# Sequence changes in a minibinder against a DUF6970 domain protein

An aspartate on a short helix near the C-terminus marked this site, with glutamates around it and partly hydrophobic loops nearby. The target was a DUF6970 domain-containing protein from Cytophagales, and the binder was a helical minibinder of 85 residues. All structures and binding outcomes here were computed, not measured.

Target sequence: MSNPTFSGVQCVLKIRLTNPNMRAIYYLFFTVIVVSSCKEESEGVCTSEPFEAYEWLSDIRTNLDNSETVTSITQYVYNDNCVYEVNYGAYVDALVIVYNEQGEEICKFGGIAGFNTCPDFDEKATNEKVIFQK

Starting binder sequence: NLSEEERNKMRRILRRAFQYYANAGYYEDAFYILKIMIEEFGASEEDKYFLKSLKDYYENAYNQDPEKYNKYLLYDMLYQLALLA

Folding the sequences together gives this model.
Amino acid sequence: MSNPTFSGVQCVLKIRLTNPNMRAIYYLFFTVIVVSSCKEESEGVCTSEPFEAYEWLSDIRTNLDNSETVTSITQYVYNDNCVYEVNYGAYVDALVIVYNEQGEEICKFGGIAGFNTCPDFDEKATNEKVIFQK
Amino acid sequence: NLSEEERNKMRRILRRAFQYYANAGYYEDAFYILKIMIEEFGASEEDKYFLKSLKDYYENAYNQDPEKYNKYLLYDMLYQLALLA
């Protein structure tokens, strides 16, 4: 069973940064977590042609390309599956949604509600490949 | 020094933290994270849009409750935007 009570991102997010002493500790702690958790990558799970393979994803790309803000789609391996993170905009309360290969939402981050339905995503996701960037 | 993969992961985690702090109304913490991102990785176009969005949210919060918020933080955000122009 993965450890749902510990996530590098969650630990970092609970530290207030307005205290100068905590800022230095935050930076050091954050650097250690990044180095400690980046030891392995998975290879070869995802198609090299996802927009040809998945019409639902190609449709999303078309909508993002029409956006007035910066948007992106990033391919990852997460829990041994290929997934697609869609960043719907570069603004404070923008949604970020991770889809499986079937176009089903498996993670949601951000929005006005401040969703975080996959607290281990940033630690566990590997093979980051930006496949669309506006 | 960090590998490319480690740097990408650092960038990803910082971006997520920025959105969390900003969305929760911890604007000074969010601004600090964004400055780290720019300092460590250079300013991306995404970072410029995030900074403008953060400034707009902070300015709105300040205008609604000037006694609670620090106008000098707003000025700092504006100066950072000007530096990135």

In the starting model, R12 and R16 on binder helix 1 formed salt bridges within the target's acidic patch of E85, D122 and E128. Binder helix 2 lay against the target's N-terminal segment, and helix 3 covered target loop residues T69, V70 and A90 to D93.

Variant 1. The affinity prediction for R15→K showed no real departure from the starting design. On binder helix 1, the arginine had only grazed target N87, whereas the lysine hydrogen-bonded to it. The charge was conserved, and a surface hydrogen bond may have added little in competition with water. The change was not kept.

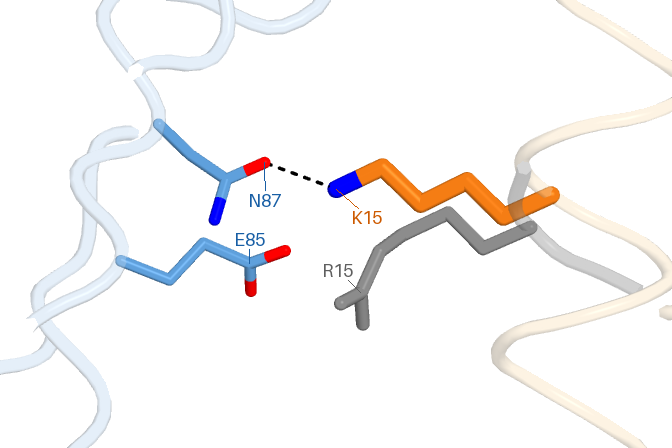
R15→K beside target E85 and N87, with the old side chain in gray, the new one in orange and target residues in blue. These views use one predicted model apiece and draw its polar contacts as dashes; the text goes by what most predictions agree on, which may be fewer bonds.

Variant 2. L14→I + R15→L in the binder was expected to lower affinity. Binder L14 had rested on target F30, and R15 had brushed target N87, but neither replacement held a lasting contact and the binder moved. Lost hydrophobic packing or lost positive charge could have been responsible, and both changes were dropped.

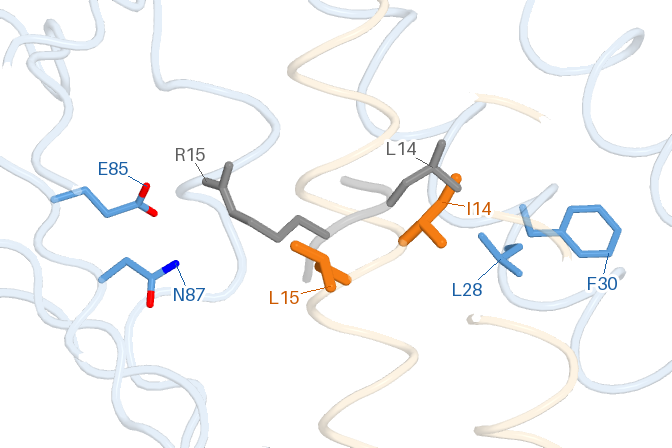
L14→I + R15→L with target L28, F30, E85 and N87.

Variant 3. With N8→Y in place, predicted binding was weaker than for the starting design. The tyrosine lay against target E128, which the asparagine had hardly reached, while neighbouring binder K9 lost its packing with target E123. A bulky ring may have been a poor trade at this acidic edge, and N8 stayed.

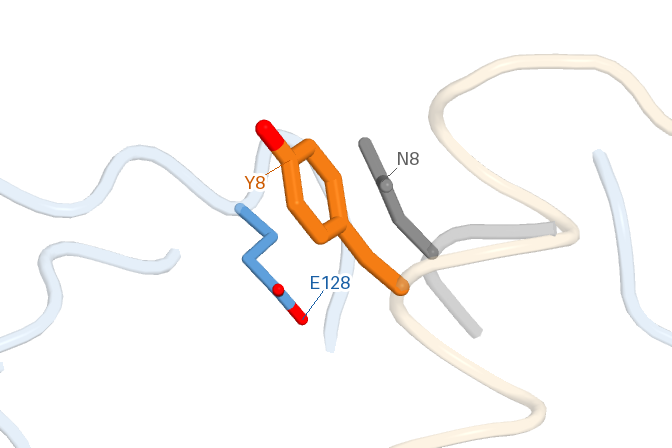
N8→Y next to target E128.

Variant 4. Modelled affinity after R16→Q + L54→N was greatly reduced, and the binder could no longer be placed reliably. R16 had formed salt bridges with target E85 and D122 and leaned on target F109, while L54 had covered target V92. Glutamine lacks the charge and asparagine the hydrophobic surface, so helices 1 and 3 may each have lost an anchor. Neither change was tested alone or kept.

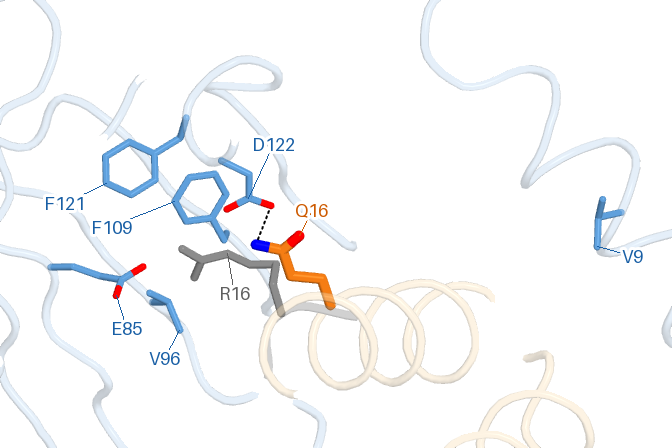
R16→Q among target E85, V96, F109, F121 and D122.

Variant 5. E40→K was predicted to leave the binder about as potent as before. On helix 2, a hydrogen bond to target Y27 gave way to packing against target L13, and in the altered pose binder K9 formed a salt bridge with target E123. Gains and losses apparently cancelled, so the starting design stood.

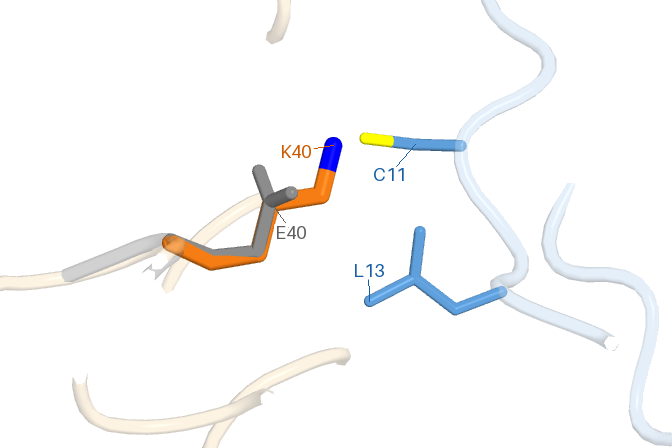
E40→K near target C11 and L13, with the old binder laid onto the new pose.

Variant 6. The affinity prediction for Y49→E + Y57→R was an improvement over the starting design. On binder helix 3, E49 kept the tyrosine's packing with target T69, V70 and A90 and added hydrogen bonds to T69 and the V70 backbone. Binder R57 formed a salt bridge with target D93, where the tyrosine had made a hydrogen bond and touched target V92. Better polar pairing at either position may have outweighed the loss of binder R12's salt bridge to target D122. Both changes were carried forward.

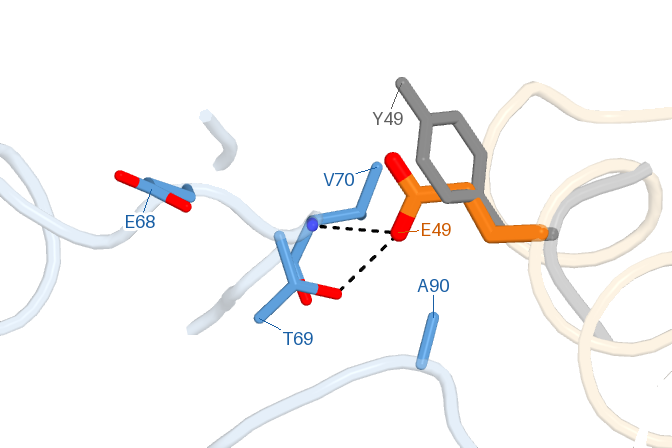
Y49→E against target E68, T69, V70 and A90.

Variant 7. E6→N + N8→Q + I13→Y + F50→M was expected to lower affinity sharply relative to the best design so far. Binder Y13 pressed against target D122 and E123, where isoleucine had only skimmed D122, and the pose moved. Contacts at the other changed positions stayed much the same. Crowding of the acidic helix was one possible cause, but no change was isolated, and the set was dropped.

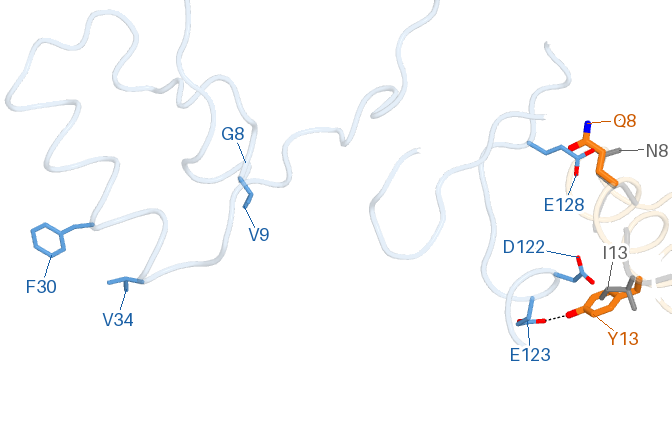
I13→Y + N8→Q with target F30, V34, D122, E123 and E128.

Variant 8. With D47→Y in place, modelled binding was stronger than for the best design so far. Neither residue at this helix 3 position made steady contact with the target. The binder settled differently, and its Q19 gained a hydrogen bond to the backbone of target Y91, so the benefit was probably indirect. Y47 was carried forward with E49 and R57.

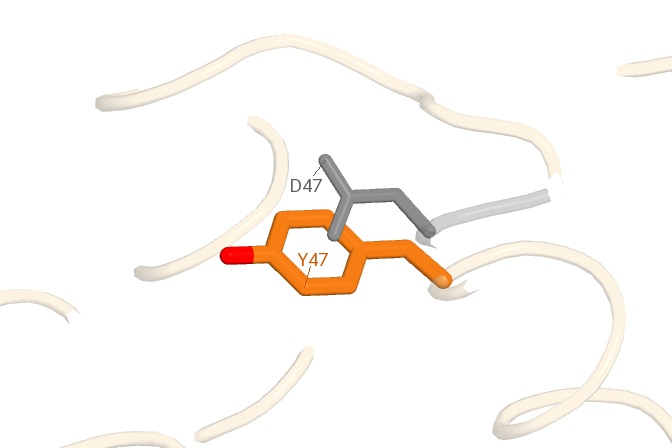
D47→Y, with no target residue close enough to be drawn.

Variant 9. Predicted affinity after F50→M was greatly reduced. The phenylalanine on binder helix 3 had packed against target A90 and Y91, while methionine held only A90, and binder Q19 lost its hydrogen bond as the pose changed. A slender, flexible side chain perhaps supported this loop less well than the ring, and F50 stayed.

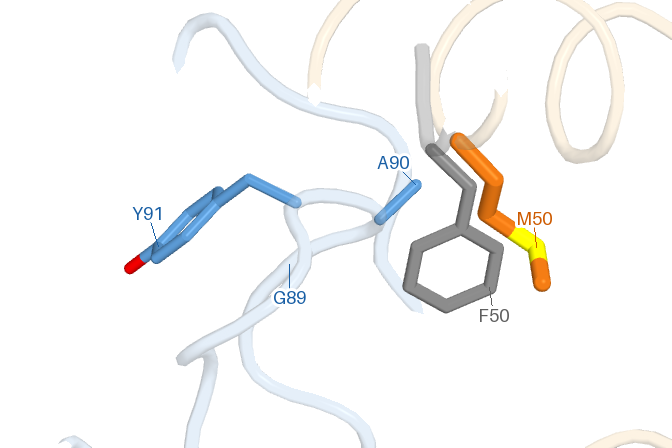
F50→M beside target G89, A90 and Y91.

Variant 10. I13→Y + N23→D + E28→R + I36→G rendered the binder far less potent in the prediction. Binder D23 put a negative charge beside target D93 and gave up the asparagine's hydrogen bond to the target G111 backbone. The isoleucines' packing with target F29 and L17 also disappeared, while position 28 had no stable contact either way. Repulsion, lost packing and a helix-weakening glycine were all plausible causes. None of the changes was kept.

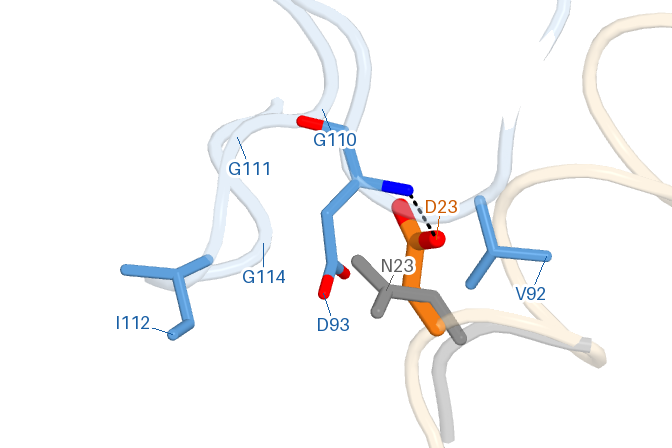
N23→D among target V92, D93, G111 and I112.

Variant 11. The affinity prediction for R15→K, now made in variant 8, was about level with that design. Arginine and lysine both hydrogen-bonded to target N87, so they seemed interchangeable despite some movement of the binder. R15 stayed.

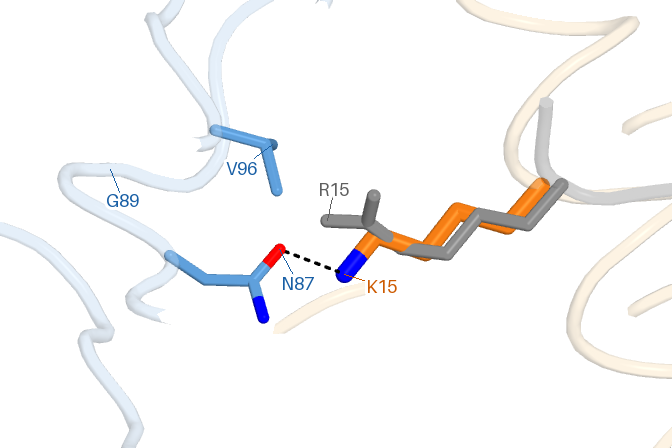
R15→K with target N87, G89 and V96.

Variant 12. D29→T + E40→S + E49→I + F50→M was expected to lower affinity steeply. Binder I49 could not reproduce the glutamate's hydrogen bonds to target T69 and V70 and touched only A90, while M50 again lost target Y91. The helix 2 changes removed only glancing contacts. F50→M had been costly alone, so the others' share was unclear, and all were dropped.

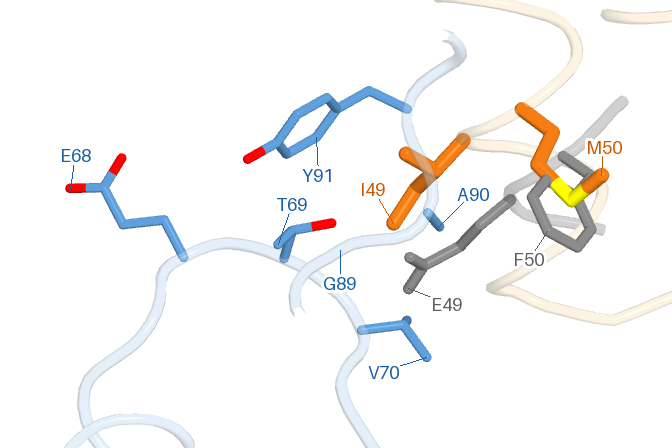
E49→I + F50→M facing target T69, V70, A90 and Y91.

Variant 13. With Q19→L + E49→T in place, computed binding was far weaker than for the best design so far. Binder L19 lost the hydrogen bond to the target Y91 backbone, and the short T49 reached target A90 but not T69 or V70. New packing of binder I13 and L14 on target F30 apparently did not make up for these losses. The pair was discarded.

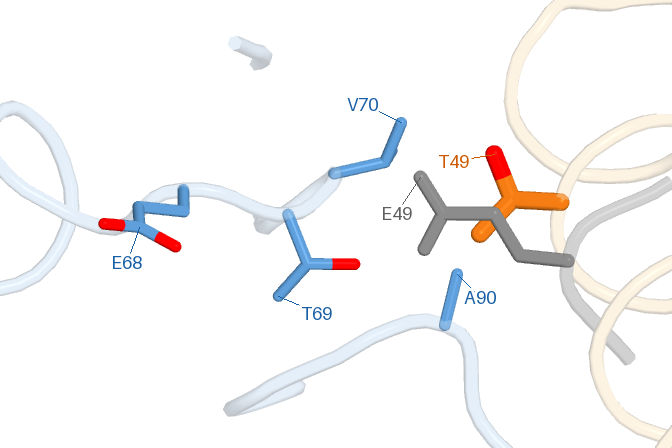
E49→T near target E68, T69, V70 and A90.

Variant 14. Predicted affinity after E5→D + N8→D + K9→S + R15→A was reduced. Binder D8 sat near the like charge of target E128, and A15 lost the hydrogen bond to target N87. Binder S9 gained one to the target D122 backbone, while D5 only brushed target N127. A more negative helix 1 probably suited the acidic patch less well, and the set was not kept.

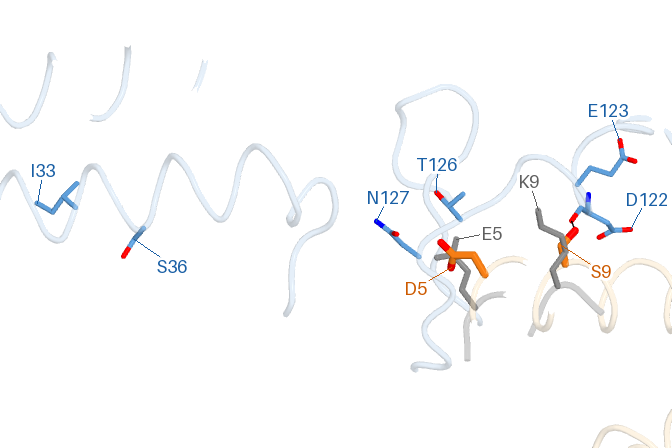
K9→S + E5→D with target S36, D122, E123, T126 and N127.

Variant 15. N8→R + L14→V + E45→Q + E49→G was predicted to make the binder much less potent. Positions 8, 14 and 45 kept their contacts, but G49 lost the hold on target T69 and V70, and binder E46 also came away from V70. Glycine, which has no side chain and favors helices poorly, was the likeliest cause, though it was not isolated. Variant 8 remained the best design so far.

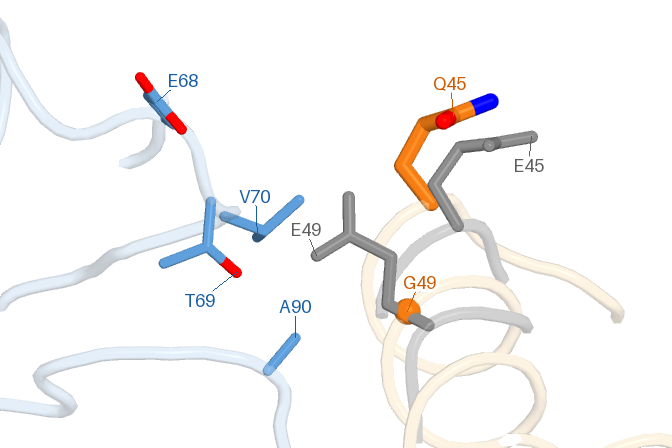
E49→G + E45→Q beside target E68, T69, V70 and A90.

Variant 16. The affinity prediction for E5→F + R11→N + I13→P + R57→K was a large decline. Binder P13 lost the packing with target F29, K57 scarcely reached target V92 where arginine had rested, and F5 and N11 found no steady partner. Proline may also have distorted helix 1 next to R12, which lost its hydrogen bond to the target A125 backbone despite gaining other contacts. The set was dropped.

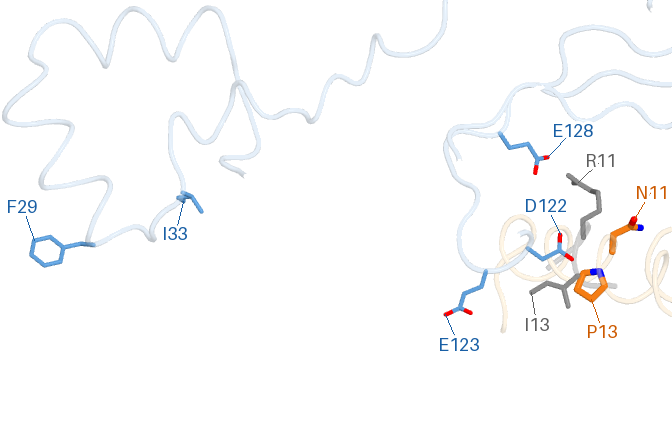
I13→P + R11→N with target F29, I33, D122, E123 and E128.

Variant 17. R15→K + Y20→E + F50→L + A61→K was expected to raise affinity over the best design so far. Binder E20 hydrogen-bonded to target N116, where tyrosine had made no lasting contact, and L50 preserved packing with target A90 and Y91. K15 only grazed target N87, and position 61 stayed out of contact. As the binder moved, its N23 gained hydrogen bonds to target D93 and the I112 backbone, while its F18 and Q19 lost their loop contacts. The new polar contacts may explain the gain, but no single change could be credited. All four were kept.

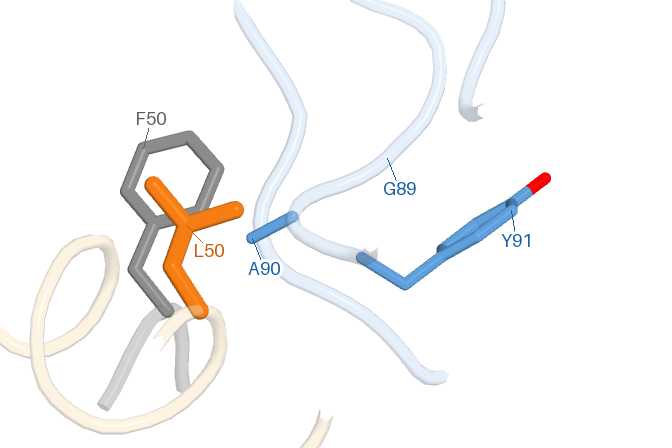
F50→L beside target G89, A90 and Y91.

Variant 17 was the best design overall, with a confidently modelled interface and predicted binding far better than at the start. It carried R15→K + Y20→E + D47→Y + Y49→E + F50→L + Y57→R + A61→K.

Final binder sequence: NLSEEERNKMRRILKRAFQEYANAGYYEDAFYILKIMIEEFGASEEYKELLKSLKDRYENKYNQDPEKYNKYLLYDMLYQLALLA

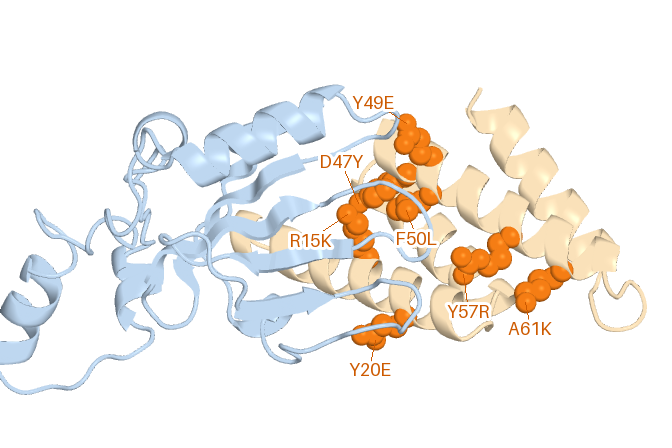
The whole final complex, with the target in pale blue, the binder in pale orange and side chains that differ from the start as orange spheres.

Against this target, the predictions favored a positively charged face on binder helix 1, with R11 and R12 paired to target E128 and R16 to target E85 and D122. Arginine or lysine served at binder position 15, and polar E20 and N23 reached the target loop from G111 to N116. On helix 3, they favored glutamate at 49 for target T69 and V70, phenylalanine or leucine at 50 for target A90 and Y91, leucine at 54 for target V92, and arginine at 57 for target D93. Tyrosine at 47 helped without direct contact.

The clearest things to avoid in the binder were methionine at 50 and tyrosine at 8, each tested alone. Combined changes also argued, less directly, against losing R16, L54 or E49, placing acids beside target D93 or E128, and putting proline or glycine within the helices.